The target is a zinc-finger domain-containing protein of the IS204/IS1001/IS1096/IS1165 transposase family, from an Acidimicrobiaceae bacterium. The binder is a nanobody, numbered sequentially along its chain. All structures and effects on binding described here are computed predictions, not laboratory measurements.

Target sequence: MCERLVGLGDVEVLGVDDEAGAPLRVHIRRRAPRPGCVGCGGALWSDGERVVELVDLPVFGRPALLVWHKRRWRCGDCDCAAGTVTEQDPQIAPERERLTTRAGRWATRQSGRGRPHDDIAAELGCSWHPVNVSVLTFPHD

Starting nanobody: QVQLQESGGGLVQAGGSLRLSCAASGSDDDDNGMTWYRQAPGKQREWVATMLSGDMTMYASSVEGRFTLSRDNAKNTVYLQMNSLKPEDTAVYYCNLFYNYRYYWGQGTQVTVSS

The site combines target strands bearing H27, R50, E53, V55 and L65 with loops around P23, R98 and C126. At the start, the binder's CDR2 lies against these loops, with M56 and M58 supplying nonpolar contacts. Binder D29 in CDR1 pairs with target R50, while the aromatic residues of CDR3 gather around target H27 and H69.

## Step 1: S53T/Y99D

This pair leaves predicted affinity essentially unchanged. In CDR2, threonine keeps the backbone hydrogen bond that serine makes to target R98, and neither residue at CDR3 position 99 has a steady target contact. The starting design remains the running best.

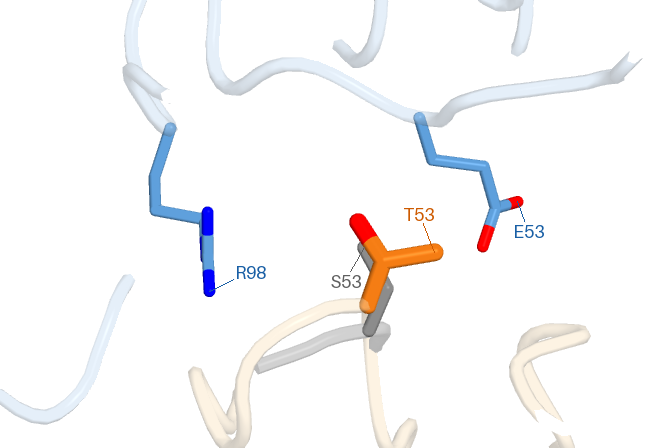
S53T near target E53 and R98, with the old side chain gray, the new one orange and target residues blue. Dashes in these pictures mark polar contacts in a single prediction; a bond that most other predictions lack is treated as absent in the text.

## Step 2: M58R/Y101E

M58R/Y101E brings a large predicted loss, and the variant has no reliable pose. Binder M58 normally rests on target P23, L65, G125 and C126, a largely nonpolar patch that probably suits a charge poorly. In CDR3, glutamate replaces a tyrosine that hydrogen-bonds to target R29 and E49, and it could repel E49. Either substitution may be responsible.

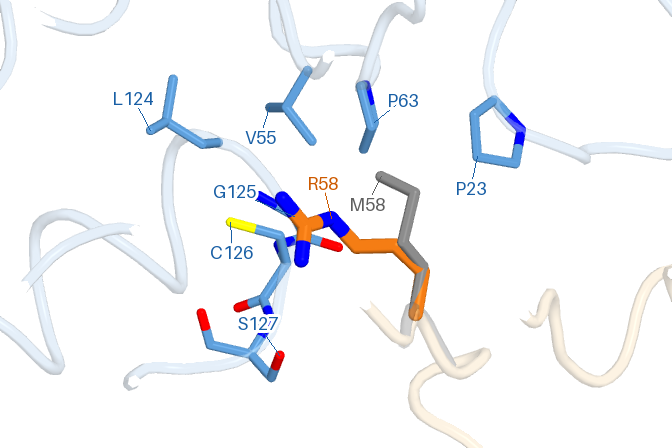
M58R, laid onto the earlier pose, near target P23, G125 and C126.

## Step 3: M56L/F98P

These substitutions are expected to enhance affinity. Leucine keeps methionine's contacts with target V55, R98 and C126, though not P130. In CDR3, F98 lies against target H27 and H69, whereas proline meets target V51.

New hydrogen bonds join binder T50 to target R25, binder Y103 to target E53, and the backbones of binder N100 and target V51. Some contacts go, including the bond from binder Y101 to target E49. Proline may favor a loop shape that fits the target strand, although the two substitutions cannot be separated. The variant becomes the running best.

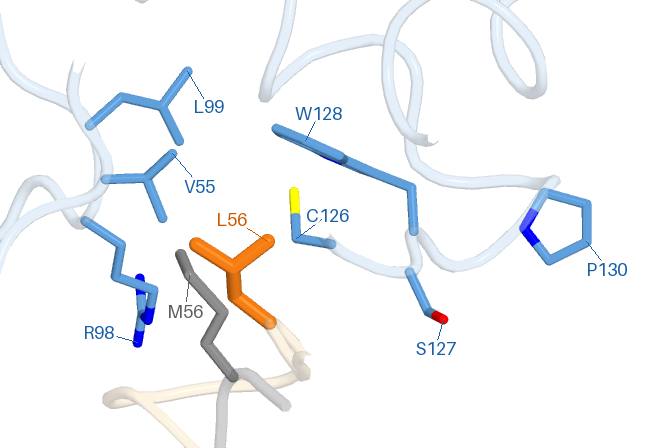
M56L among target V55, R98, C126 and P130.

## Step 4: D55K/L56I/T57P

By the score, this CDR2 triple is far inferior, and no dependable pose emerges. Binder T57 makes a backbone hydrogen bond with target S127, which proline could disrupt because it lacks an amide hydrogen and restricts the chain. The variant also reverses a charge beside target H129 and moves the branch point of the side chain facing target V55, so the cause is uncertain.

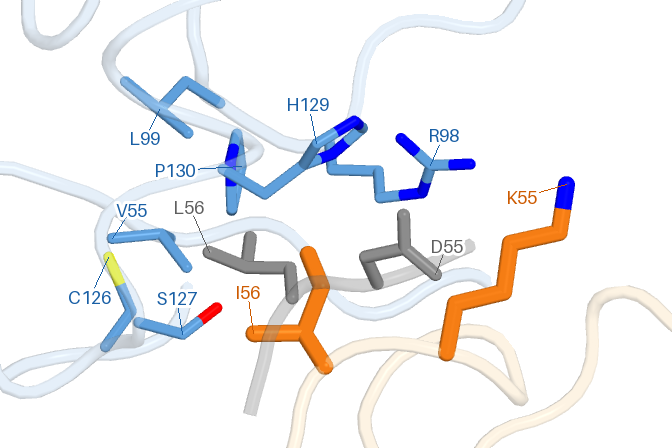
L56I and D55K near target V55, C126 and H129.

## Step 5: G54N/T57D/Y103N

The result is a predicted loss, with a shifted pose. Binder N54 only grazes target R98, and D57 retains the backbone bond with target S127. Asparagine at 103 bonds to target D17 but gives up the tyrosine's contacts with target H27, V51 and E53. The bonds that binder T50 and N100 gained in step 3 also disappear. Removing the ring may loosen CDR3, though the CDR2 substitutions could contribute.

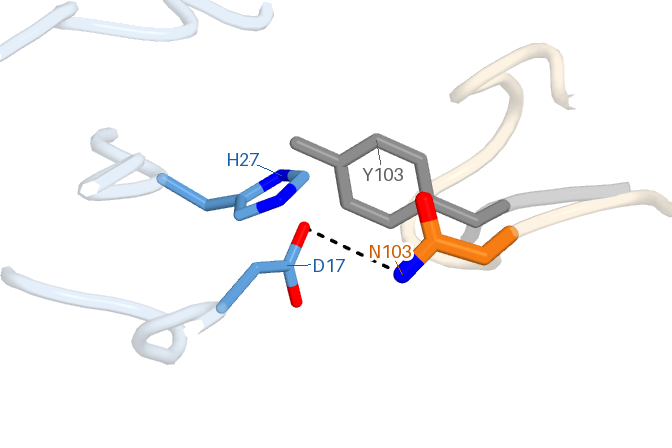
Y103N near target D17 and H27, with the old binder laid onto the new pose.

## Step 6: S53D/D55E/L56R

This combination is expected to reduce affinity sharply, and the binder cannot be placed with confidence. Arginine puts a positive charge where leucine touches target V55, C126 and the similarly charged R98. Aspartate at binder position 53 adds an acid near target E53, while D55E lengthens the residue beside target H129. Charge mismatch is a plausible explanation.

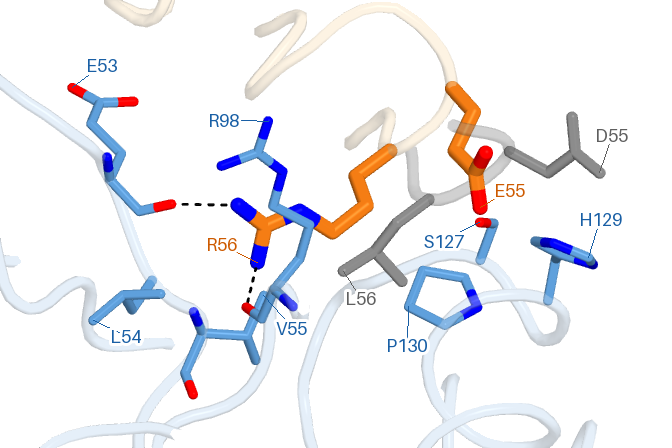
L56R and D55E near target V55, R98 and H129.

## Step 7: S53T/D55G

A large predicted loss follows from S53T/D55G. Threonine makes a backbone hydrogen bond to target R98, where serine simply rests against it, and glycine gives up the contact with target H129. Binder D28 gains a salt bridge with target R72, but N100 loses its backbone bond with target V51 and Y103 no longer packs against target E53. These modest changes do not readily explain so large an effect.

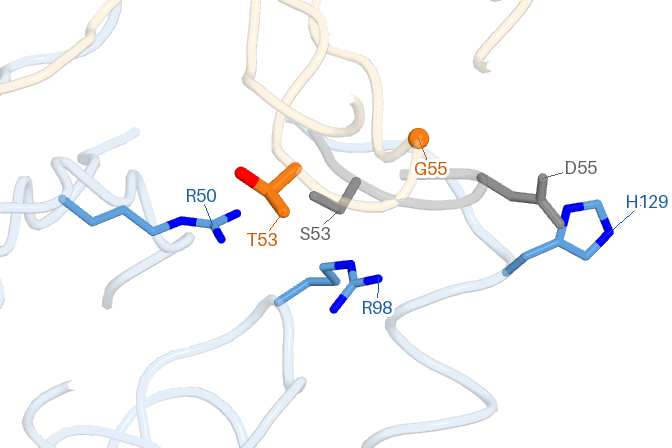
D55G and S53T near target R50, R98 and H129.

## Step 8: L52A/S53T/D55G

With L52A added to the same pair, the design is superior by the score to the running best from step 3. Leucine presses on target E53, whereas alanine only brushes E53, V55 and L65. Binder T53 now lies against target V52 and E53 and hydrogen-bonds to the E53 backbone, while G55 again makes no steady contact. Binder D29 and D31 gain salt bridges with target R72 and R50, respectively, and L56 reaches target L99.

The two CDR3 contacts lost in step 7 are lost here too, so they are unlikely to explain that result alone. Only L52A distinguishes the two variants, and its smaller side chain probably lets CDR2 approach the target strand. All three substitutions are carried forward.

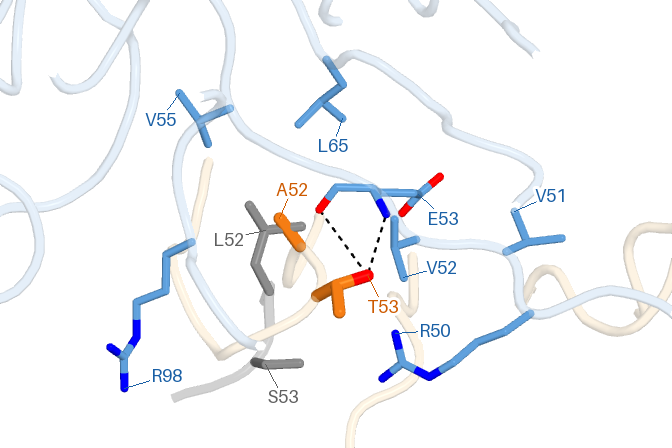
S53T and L52A beside target V52, E53, V55 and L65.

## Step 9: Y59R/P98G

Y59R/P98G is expected to reduce affinity greatly. At the end of CDR2, tyrosine has only a glancing contact with target S127, and arginine has no steady partner. In CDR3, proline sits against target V51 and E53, while glycine scarcely reaches V51. Exchanging the most constrained residue for the most flexible may unsettle the loop, although Y59R could share the blame.

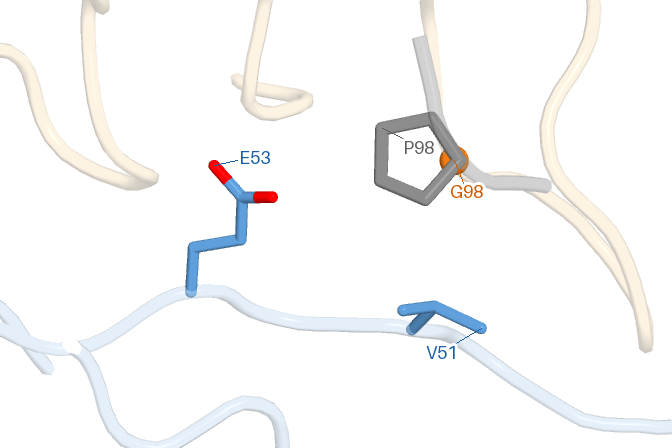
P98G beside target V51 and E53.

## Step 10: G33S/L56G

Predicted affinity stays about level. In CDR1, serine turns a marginal contact with target E53 into packing and a hydrogen bond. Glycine at 56 abandons target V55, R98, L99 and C126, only skimming S127 and P130. Binder T57 gains a further bond to target S127, and T53 loses its packing on target E53. Gains and losses may cancel, but leucine is evidently dispensable in this setting. The step 8 design stays the running best.

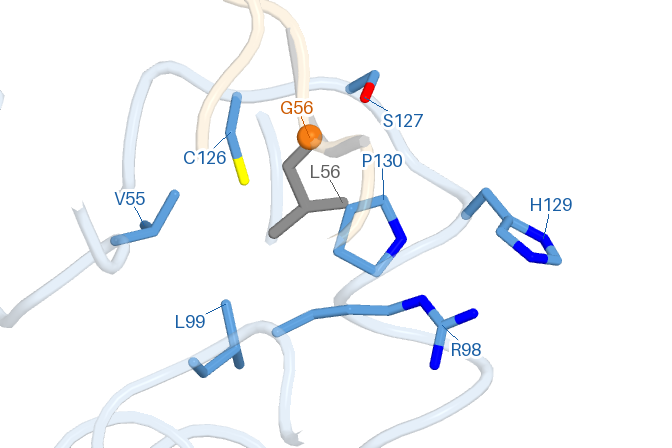
L56G near target V55, R98, L99 and C126.

## Step 11: A52E/L56S

This variant is far inferior by the score and yields no credible pose. Serine removes the leucine's nonpolar contacts, but step 10 shows that such a loss can be tolerated. Suspicion therefore falls more on A52E, which puts a long acidic side chain beside target E53 and the nonpolar V55 and L65.

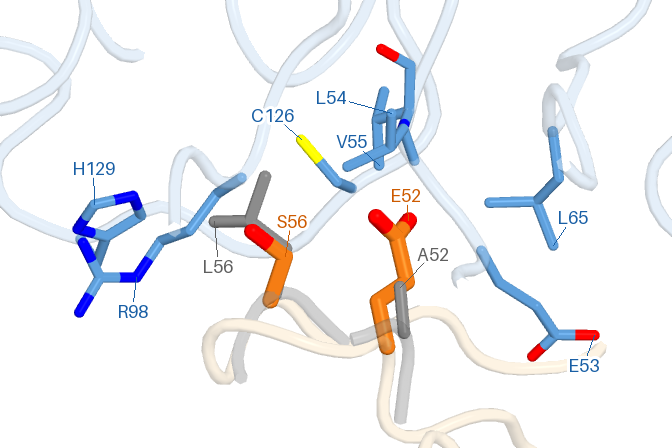
L56S and A52E, laid onto the earlier pose, near target E53, V55 and L65.

## Step 12: G33S/G54Y

Together, G33S and G54Y give a predicted gain. Serine again hydrogen-bonds to target E53. Tyrosine trades glycine's backbone bond to target R98 for a hydrogen bond to R50 and packing against R96, a fitting role for a ring that can lie along an arginine side chain.

Binder D30 forms salt bridges with both target R50 and R96, while D31 releases R50, and binder T53 and P98 lose their packing on target E53. The richer network around the arginines may account for the gain, but neither substitution is tested alone. This is the new running best.

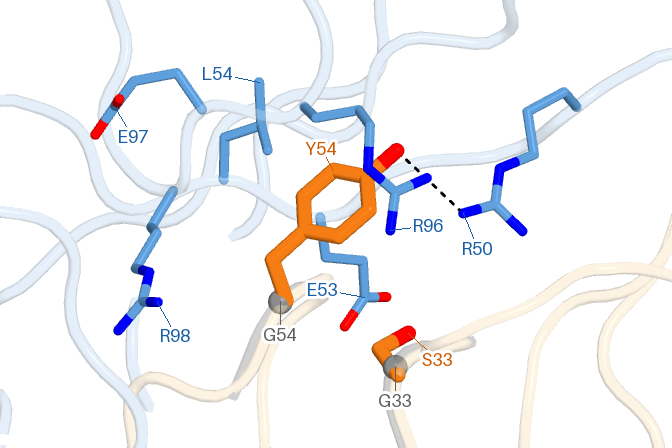
G54Y and G33S near target R50, E53 and R96.

## Step 13: A52I/P98V

A52I/P98V is expected to reduce affinity. Isoleucine makes fuller contact than alanine, reaching target L65 and R98, and valine keeps proline's contact with target V51. Binder D31 and T53 also engage target R98, but D29 loses its salt bridge with target R72 and D30 its bonds with target R50. Bulk at 52 may displace the neighboring loops, consistent with step 8, though losing the proline could matter too.

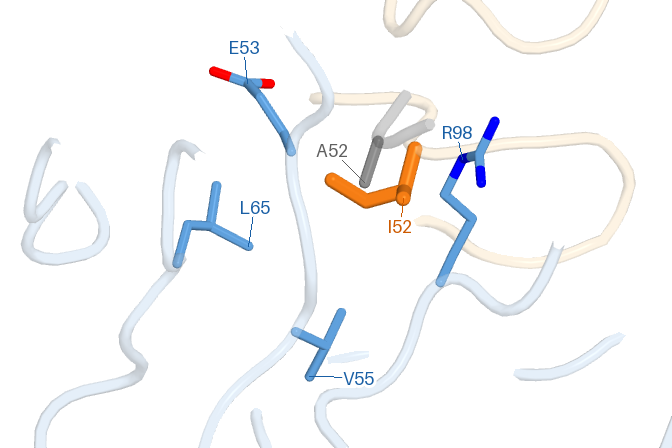
A52I among target E53, V55, L65 and R98.

## Step 14: T53W/L56H/Y103T

The predicted loss is large, and the pose is unresolved. Tryptophan may be too bulky where binder T53 meets the backbone of target E53. Histidine brings a polar ring to the patch around target V55, and threonine at 103 is probably too short to replace the tyrosine's contacts with target H27 and E53. Their individual effects are unknown.

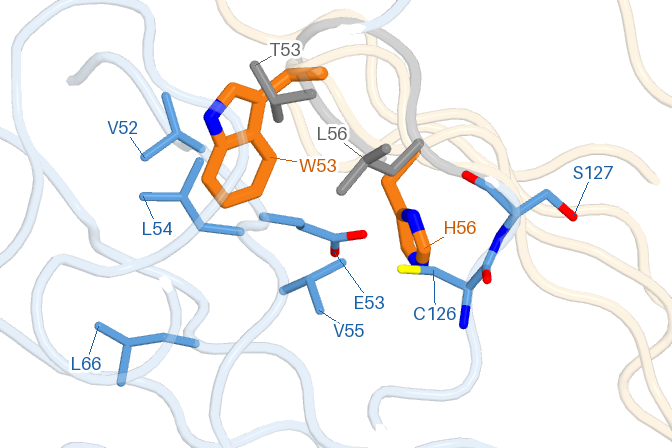
L56H and T53W, laid onto the earlier pose, near target V52, E53 and V55.

## Step 15: Y54I/L56P/Y103T

The score rates this design far inferior, with no trustworthy pose. Isoleucine lacks the hydroxyl and ring that engage target R50 and R96. Proline constrains the backbone next to the bond between binder T57 and target S127, and Y103T again removes the ring beside target H27. Any of the three could be damaging.

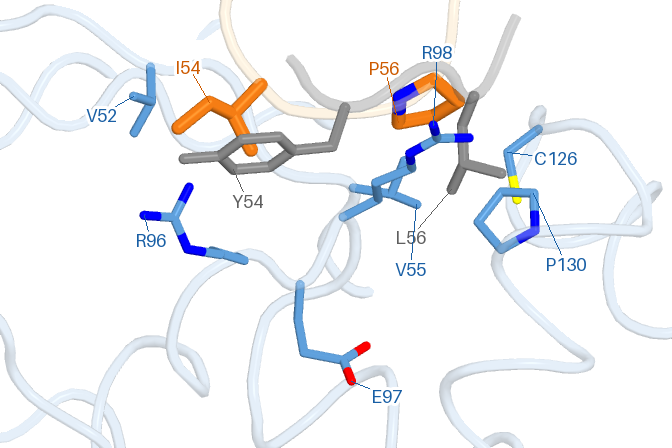
L56P and Y54I near target V55, R96 and C126.

## What the target favors

The best design overall is that of step 12, carrying G33S/L52A/S53T/G54Y/D55G/M56L/F98P. It has a confidently modelled interface and is expected to bind far more strongly than the starting nanobody.

Final nanobody: QVQLQESGGGLVQAGGSLRLSCAASGSDDDDNSMTWYRQAPGKQREWVATMATYGLTMYASSVEGRFTLSRDNAKNTVYLQMNSLKPEDTAVYYCNLPYNYRYYWGQGTQVTVSS

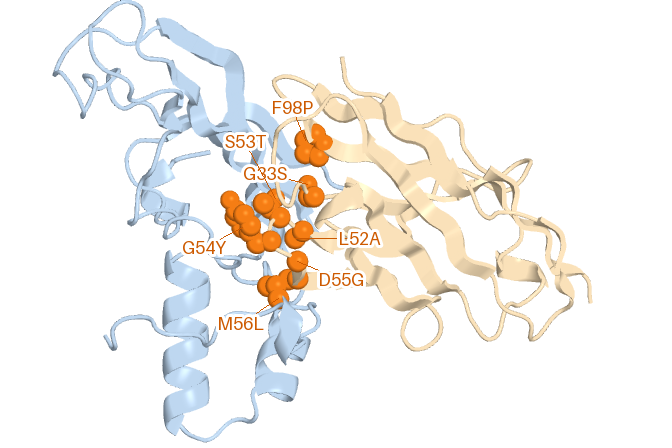
The final complex, with the target pale blue, the binder pale orange and side chains that differ from the start as orange spheres.

The predictions favor a binder whose CDR1 aspartates, D28 to D31, meet target R50, R72 and R96, supported by a tyrosine at 54. Small hydroxyl-bearing residues suit binder positions 33 and 53 beside target E53, and the best-supported lesson is to keep 52 small when it accompanies T53 and G55. Binder L56 and M58 cover the nonpolar surface around target V55, L65 and C126, although 56 tolerates glycine alongside S33. Between them, binder T57 bonds to the backbone of target S127. In CDR3, the favored arrangement is proline at 98 against target V51, with tyrosines at 101 and 103 near target E49 and H27.

The predictions argue against charged side chains at binder positions 52, 56 and 58, bulk at 52 and 53, proline at 56 or 57, and removal of P98 or the interface tyrosines. These cautions come mostly from combined substitutions, so each is an inference.